The target is the phage head-tail adapter protein from Bacillaceae, possibly a single domain of it.

Target: MRLPSEQVIQLVNKALRETFNDGILIYGQNKTKLSNTKKQIGKEFTQEGTLAFSELSAREQDYSFVDAMSRTLDLKLKTMYPPVLKGKLSNDYTVRIDNVEYNTVKIDRDPNNPYLYWYLQRVGVVNE

Starting binder: SDELKAILNYAVEQLDFESQANNVIYSIYYDLKKDGLIDISDEEFEKIKKEVMKGFRERIANQ

Structure prediction before any mutation:
């Protein structure tokens, strides 16, 4: 394999040190299943992708924002911003981490860096 | 390009998890674009990423 210049090697080493090591999230959407009589009979989770994340400490303003929506902030996560999500940042994503399901309160894009900040509220343990 | 593909293969060769490899690839891509070292479309990048990830999966499968 041909190695790149010193500048590029240093950039690669930086990326390797910045790998998000706190876990892997699965994001997707739950759709309500309805019977032929239009009664709710369950949910179906459709996985759209996975991302490695870093867990962040929430700030006072993060709690205030989520509290104003009458919701609970259980996790604040940072991930890379994959190009496939451009134009698709939706607040109705469902996230799964280690068989625990979360609803997305908010996804923010960092204005200066290719990061997403995920604000999650715990729903419960995923049943099989 | 072949140069970006080589850089990305170099970066992921020590990684064992597909999601971590994808995140590292995104980080390198954005840093190279920000520094003006590459000027390719997101579409061209995704083609190169697919090729890098194919090789990554083959390496993991041969463990």

Every structure and every effect described here is the output of a structure prediction model, and none has been confirmed by experiment.

The first variant carries N23D, in the second helix of the binder. In the starting design, Asn23 hydrogen-bonds to the backbone of target Ala52 and rests against target Met80. The variant is expected to be a weaker binder, so the starting design remains the reference. The model finds no dependable position for Asp23, and neither of the old contacts can be counted on. A likely reason is that a negative charge suits the surroundings of Met80 less well than a neutral amide.

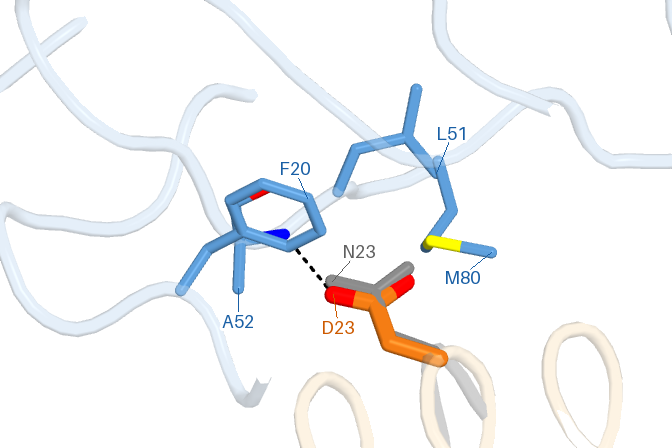
Close-up of N23D, with the old side chain in gray, the new one in orange and target residues Phe20, Leu51, Ala52 and Met80 in blue. These views use one predicted model apiece and draw its polar contacts as dashes; only those that persist from model to model count as bonds in the text.

The next variant has I28L, also in the second helix. Ile28 lies against target Val12 and Ala15. The edit is predicted to be very helpful, and Leu28 enters the reference. The new side chain touches target Leu11 and Val12. Both residues are nonpolar and equal in size, so the gain probably comes from the different branching of leucine, which seems to suit this greasy patch better.

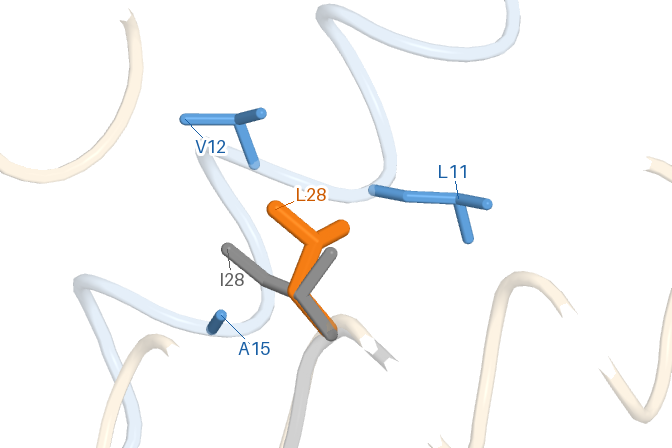
Close-up of I28L beside target residues Leu11, Val12 and Ala15.

F45Y lies in the third helix, where Phe45 packs against target Pro83. This variant is predicted to bind much worse, and the reference keeps Phe45. Tyr45 still meets Pro83, but binder Tyr30, in the second helix, loses its hydrogen bond to the backbone of target Tyr81. The added hydroxyl may be unwelcome beside proline, though the contacts alone hardly account for so large a loss.

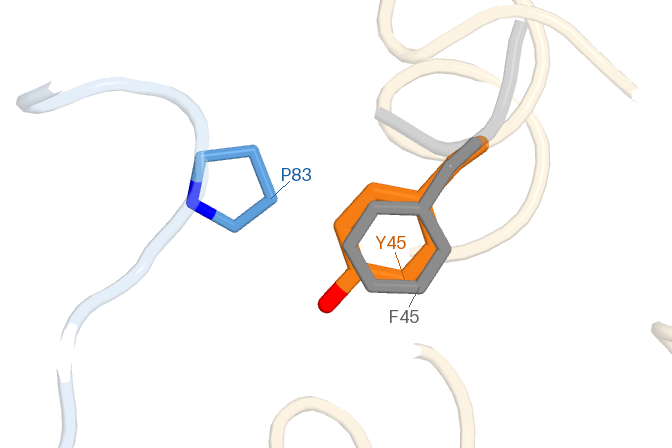
Close-up of F45Y and target residue Pro83.

Two edits come together in the following variant: Y10F in the first helix and D31L in the second. Tyr10 packs against target Pro4 and Val12; Asp31 touches target Leu11 and forms a salt bridge with target Lys14. The pair is expected to make a weaker binder, and neither edit is kept. Phe10 retains both of its neighbors. Leu31 reaches Leu11, Lys14 and Ala15 of the target but cannot form the salt bridge, and binder Tyr29 loses its contact with target Pro83. The missing charge pair may contribute, but the two edits cannot be separated here.

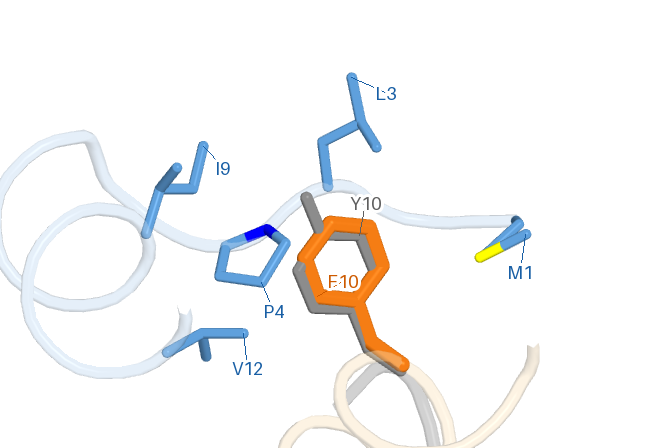
Close-up of Y10F with target residues Met1, Leu3, Pro4, Ile9 and Val12.

In the third helix, D42E and E46R are made together. Asp42 packs on target Pro83 and pairs with the positive charge of target Lys86, while Glu46 packs on target Val84. The double variant is predicted to be a much weaker binder, leaving the reference unchanged. Neither Glu42 nor Arg46 is placed with confidence, so the original contacts are no longer assured. Arg46 also reverses a charge in a region that contains Lys86, which may be unfavorable, but the share of each edit is unknown.

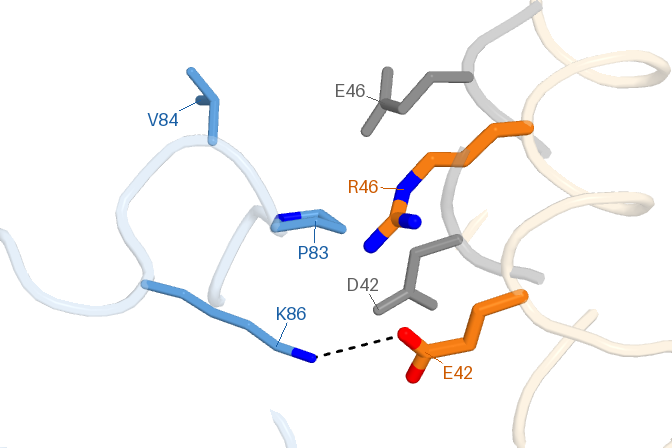
Close-up of D42E and E46R near target residues Pro83, Val84 and Lys86.

D31E returns to the second helix, this time as a single edit. Asp31 touches target Leu11 and holds its salt bridge with target Lys14. Lengthening the side chain is predicted to be harmful, and Asp31 stays. Glu31 keeps both the Leu11 contact and the salt bridge. Elsewhere, binder Tyr26 and Tyr30 gain contacts, while binder Asn23 loses target Met80. The extra length may fit less comfortably, but the contacts at position 31 do not explain the result.

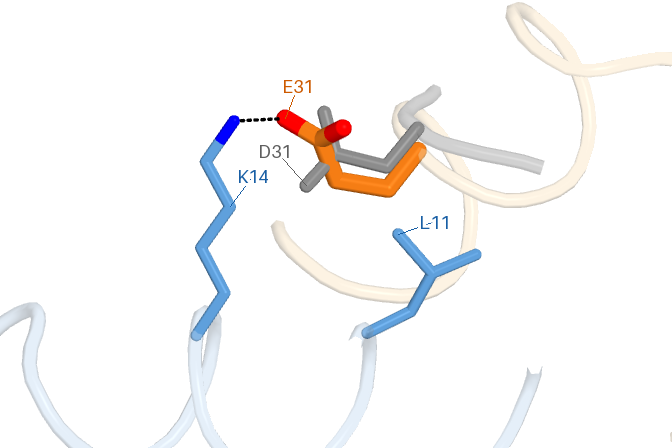
Close-up of D31E with target residues Leu11 and Lys14.

N23S and Y26R change two neighboring parts of the second helix. In the current reference, Asn23 packs on target Phe20 and Met80, and Tyr26 lies against target Met80, Pro82 and Pro83. Together the edits are expected to give a much weaker binder, and both are dropped. The model is unsure where either new side chain goes. Replacing an aromatic ring with a charged chain beside methionine and prolines is a plausible cause, though the smaller Ser23 may matter too.

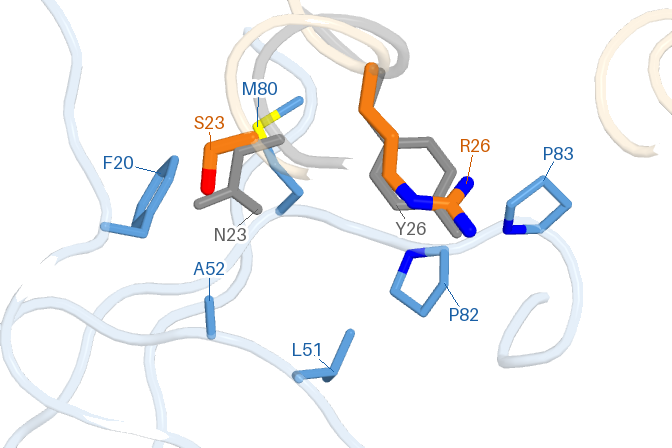
Close-up of Y26R and N23S with target residues Phe20, Leu51, Ala52, Met80, Pro82 and Pro83.

N23D is now tried again, on the reference that contains Leu28. Asn23 packs on target Phe20 and Met80. The variant is predicted to bind far worse, and Asn23 is retained. Asp23 touches the same two target residues, so lost packing is not the explanation. What differs is the charge, which probably sits poorly against these largely nonpolar neighbors.

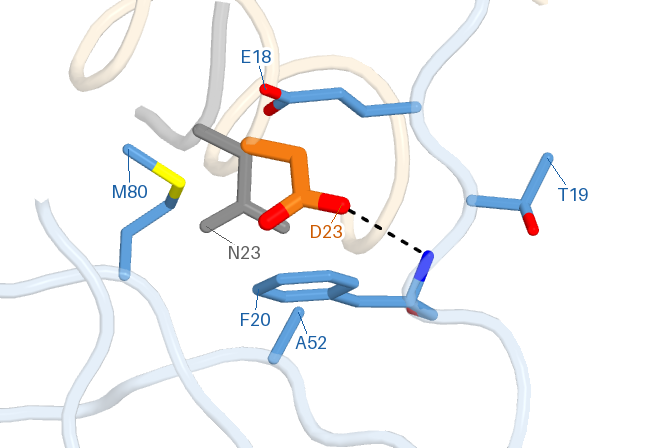
Close-up of N23D with target residues Glu18, Thr19, Phe20, Ala52 and Met80.

Another pair combines D31E with L37F, the latter in a loop. Asp31 has its contact with target Leu11 and its salt bridge with Lys14; Leu37 packs on target Gln7. This combination is predicted to be very harmful, and the reference is not altered. Glu31 preserves both interactions, and Phe37 touches more of the target than leucine did, reaching Gln7, Val8 and Leu11. Added contact evidently does not ensure a better prediction. The bulk of Phe37 may be awkward, but its effect is not isolated from that of Glu31.

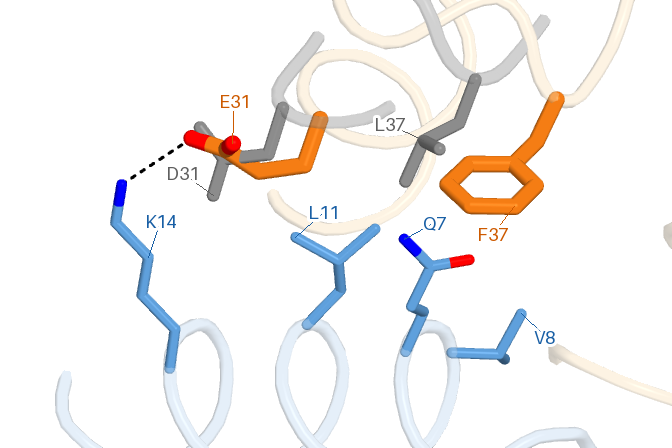
Close-up of L37F and D31E with target residues Gln7, Val8, Leu11 and Lys14.

L28Y tests an aromatic ring at the position where leucine now touches target Leu11 and Val12. The resulting variant is expected to be a much weaker binder, and Leu28 remains. Tyr28 has no reliable placement in the model. Its larger, partly polar side chain is probably a poor match for a site lined by small and medium nonpolar residues.

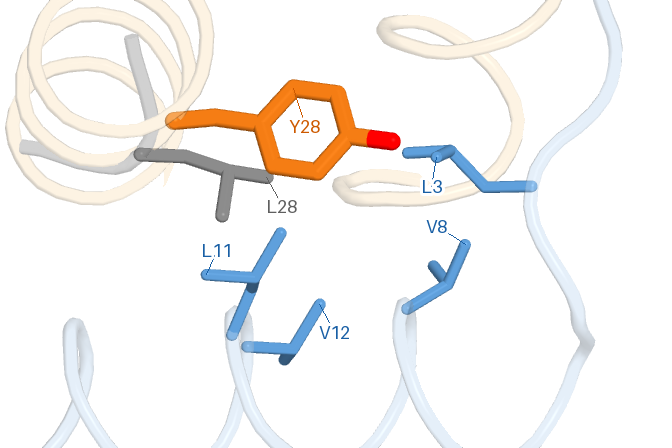
Close-up of L28Y with target residues Leu3, Val8, Leu11 and Val12.

S27R sits one residue earlier in the second helix. Ser27 packs on target Ala15 and hydrogen-bonds to target Glu18. The edit is predicted to be helpful, and Arg27 joins the reference. It forms a salt bridge with Glu18, hydrogen-bonds to target Tyr115, and packs on Ala15 and Pro114. Its charge also lies close to that of target Lys14, a likely cost that the pairing with Glu18 appears to outweigh.

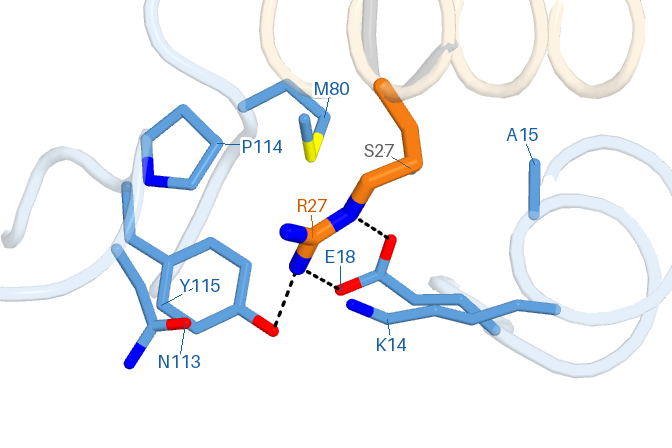
Close-up of S27R with target residues Lys14, Ala15, Glu18, Met80, Asn113, Pro114 and Tyr115.

Y10F appears once more, now alongside L32H in the second helix. Tyr10 packs on target Pro4 and Val12, and Leu32 on target Leu11. The double variant is predicted to bind much worse; the reference keeps both original residues. Phe10 holds on to Val12 only, and His32 makes just marginal contact with target Val8 and Leu11. Exchanging a nonpolar side chain for a more polar one next to Leu11 may be part of the problem, but Y10F cannot be excluded.

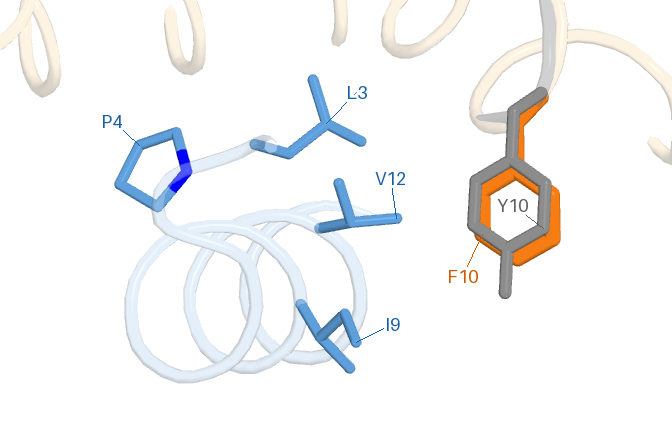
Close-up of Y10F with target residues Leu3, Pro4, Ile9 and Val12.

V24L in the second helix is paired with E46F in the third. Val24 packs on target Ala15 and Leu16, and Glu46 on target Val84. The two edits together are expected to produce a much weaker binder, so neither is adopted. Leu24 keeps its neighbors, whereas Phe46 has no lasting contact with the target. Binder Tyr30 shifts its hydrogen bond from the backbone of target Tyr81 to that of Asn112, and binder Asp31 loses its salt bridge with Lys14. The lost charge pair may weaken the interface, but the contacts do not show which edit is responsible.

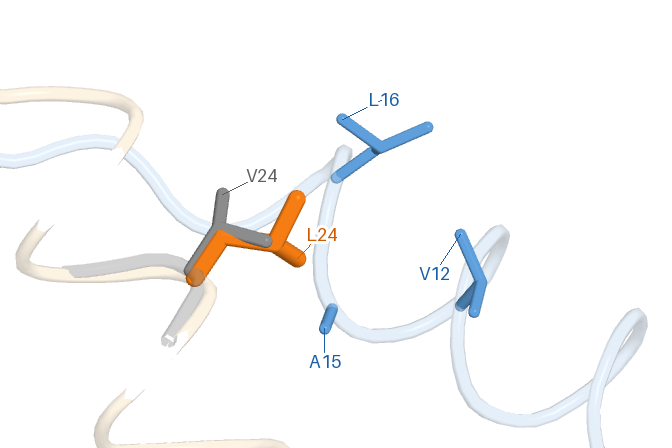
Close-up of V24L with target residues Val12, Ala15 and Leu16.

Y26Q and Y30E remove two aromatic rings from the second helix. Tyr26 packs on target Met80, Pro82 and Pro83; Tyr30 packs on target Pro83, Lys86 and Pro114 and hydrogen-bonds to the backbone of Tyr81. The variant is predicted to be a far weaker binder, and both tyrosines stay. Neither replacement is confidently positioned. Losing aromatic surface opposite several prolines is a likely reason, with the two contributions unresolved.

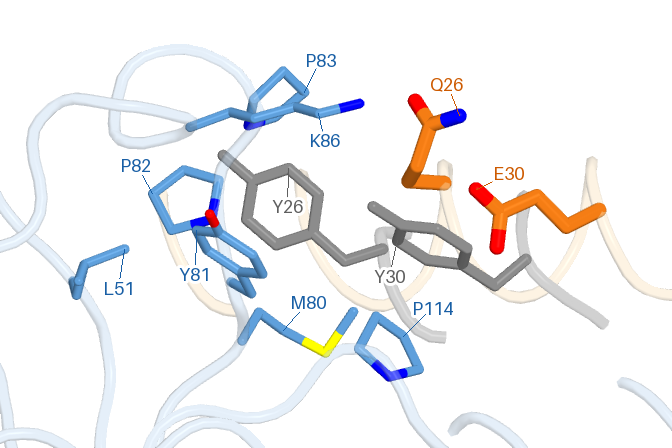
Close-up of Y30E and Y26Q with target residues Leu51, Met80, Tyr81, Pro82, Pro83, Lys86 and Pro114.

R27P replaces the arginine that pairs with target Glu18, hydrogen-bonds to Tyr115 and packs on Ala15 and Pro114. It is predicted to be very harmful, and Arg27 is kept. Pro27 touches only Glu18 and Met80 of the target. Proline has no charge to offer Glu18 and tends to disrupt helices, so either property could contribute.

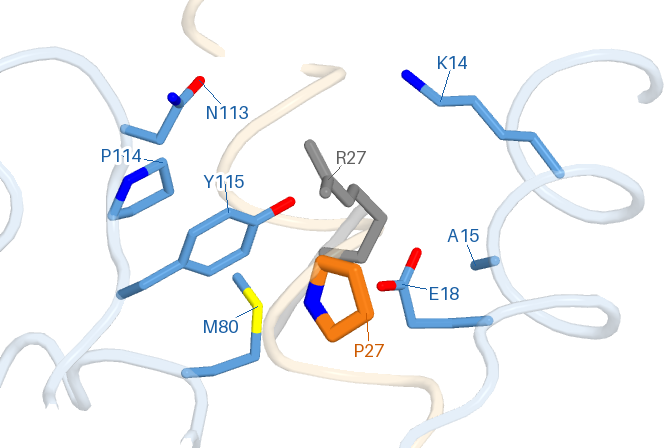
Close-up of R27P with target residues Lys14, Ala15, Glu18, Met80, Asn113, Pro114 and Tyr115.

Q20D in the second helix and K54A in the third are made together, at positions where neither Gln20 nor Lys54 has steady contact with the target. The variant is expected to be a stronger binder, and both edits pass into the reference. Asp20 and Ala54 do not contact the target either. Elsewhere, Arg27 gains a hydrogen bond to target Asn113, while Tyr30 moves its hydrogen bond from the backbone of Tyr81 to that of Asn112 and trades Pro83 for Asn113. Why the edits cause this is not evident, nor is which one matters.

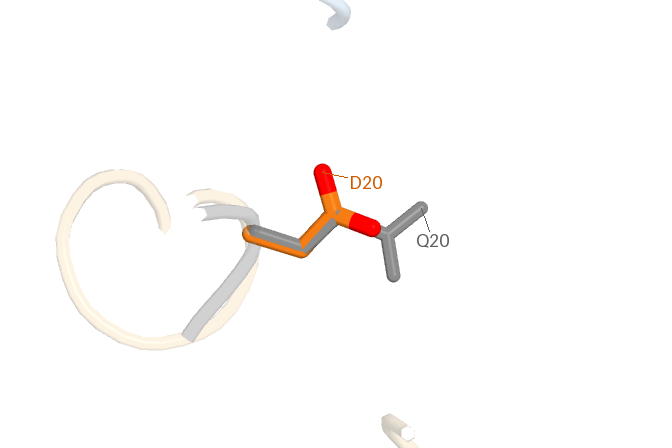
Close-up of Q20D, with no target residue near enough to be drawn.

R27K keeps the positive charge but changes the group that bears it. Arg27 now packs on target Ala15, Met80 and Pro114, forms the salt bridge with Glu18, and hydrogen-bonds to Asn113 and Tyr115. The variant is predicted to bind much worse, and arginine stays in the reference. Lys27 retains Ala15 and the Glu18 salt bridge but loses the other partners. Lysine has fewer groups for hydrogen bonding, which probably explains part of the loss.

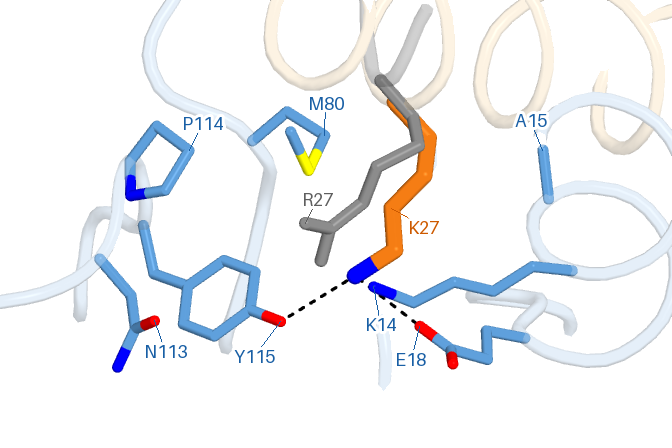
Close-up of R27K with target residues Lys14, Ala15, Glu18, Met80, Asn113, Pro114 and Tyr115.

Y30F removes only a hydroxyl. Tyr30 hydrogen-bonds to the backbone of target Asn112 and packs on Asn113 and Pro114. The edit is predicted to be harmless, with binding about the same, and the reference keeps tyrosine. Phe30 loses the hydrogen bond but packs on Asn112, Asn113 and Pro114. The retained aromatic packing probably compensates for the missing hydroxyl.

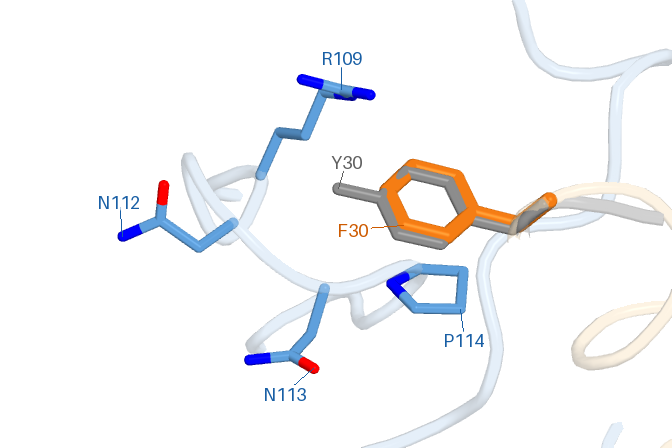
Close-up of Y30F with target residues Arg109, Asn112, Asn113 and Pro114.

The best design overall is therefore the reference carrying I28L, S27R, Q20D and K54A, and it is expected to be a much stronger binder than the starting design.

Final binder: SDELKAILNYAVEQLDFESDANNVIYRLYYDLKKDGLIDISDEEFEKIKKEVMAGFRERIANQ

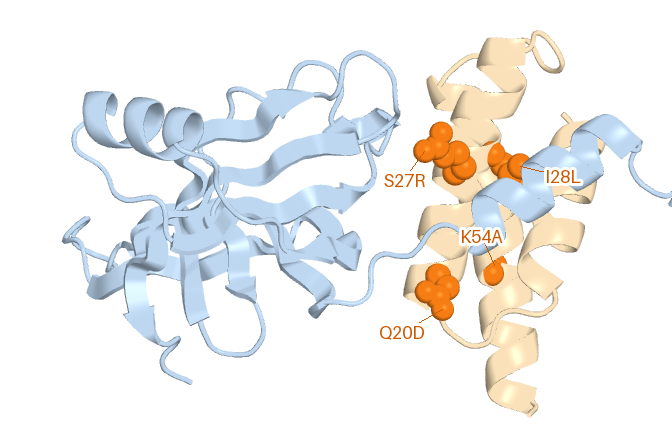
The whole final complex, with the target in pale blue, the binder in pale orange and the side chains that differ from the start as orange spheres.

The predictions favor a binder whose second helix carries most of the interface. At position 28, they favor leucine against target Leu11, Val12 and Ala15; isoleucine is predicted to be weaker and tyrosine much weaker. At position 27, they favor arginine, which can pair with target Glu18 while also reaching Asn113 and Tyr115. Serine, lysine and proline all fare worse there, so positive charge alone is not enough.

Position 23 calls for a neutral, polar asparagine near target Phe20 and Met80, and aspartate is best avoided. Position 31 favors aspartate opposite Lys14: glutamate does worse even with the salt bridge intact, and leucine was seen only in a losing pair. Position 30 appears to need an aromatic ring, with or without the hydroxyl. The ring at position 26 probably matters as well, though it was altered only in combination.

In the third helix, phenylalanine is favored at position 45 against target Pro83, and tyrosine is not. Keeping acidic residues at positions 42 and 46 is the cautious choice near Lys86 and Val84, but their separate roles are untested. The same caution applies to Tyr10, Val24, Leu32 and Leu37, whose replacements appear only in losing pairs. Finally, the gain from Q20D with K54A suggests that residues away from the target can matter, although the contacts do not reveal how.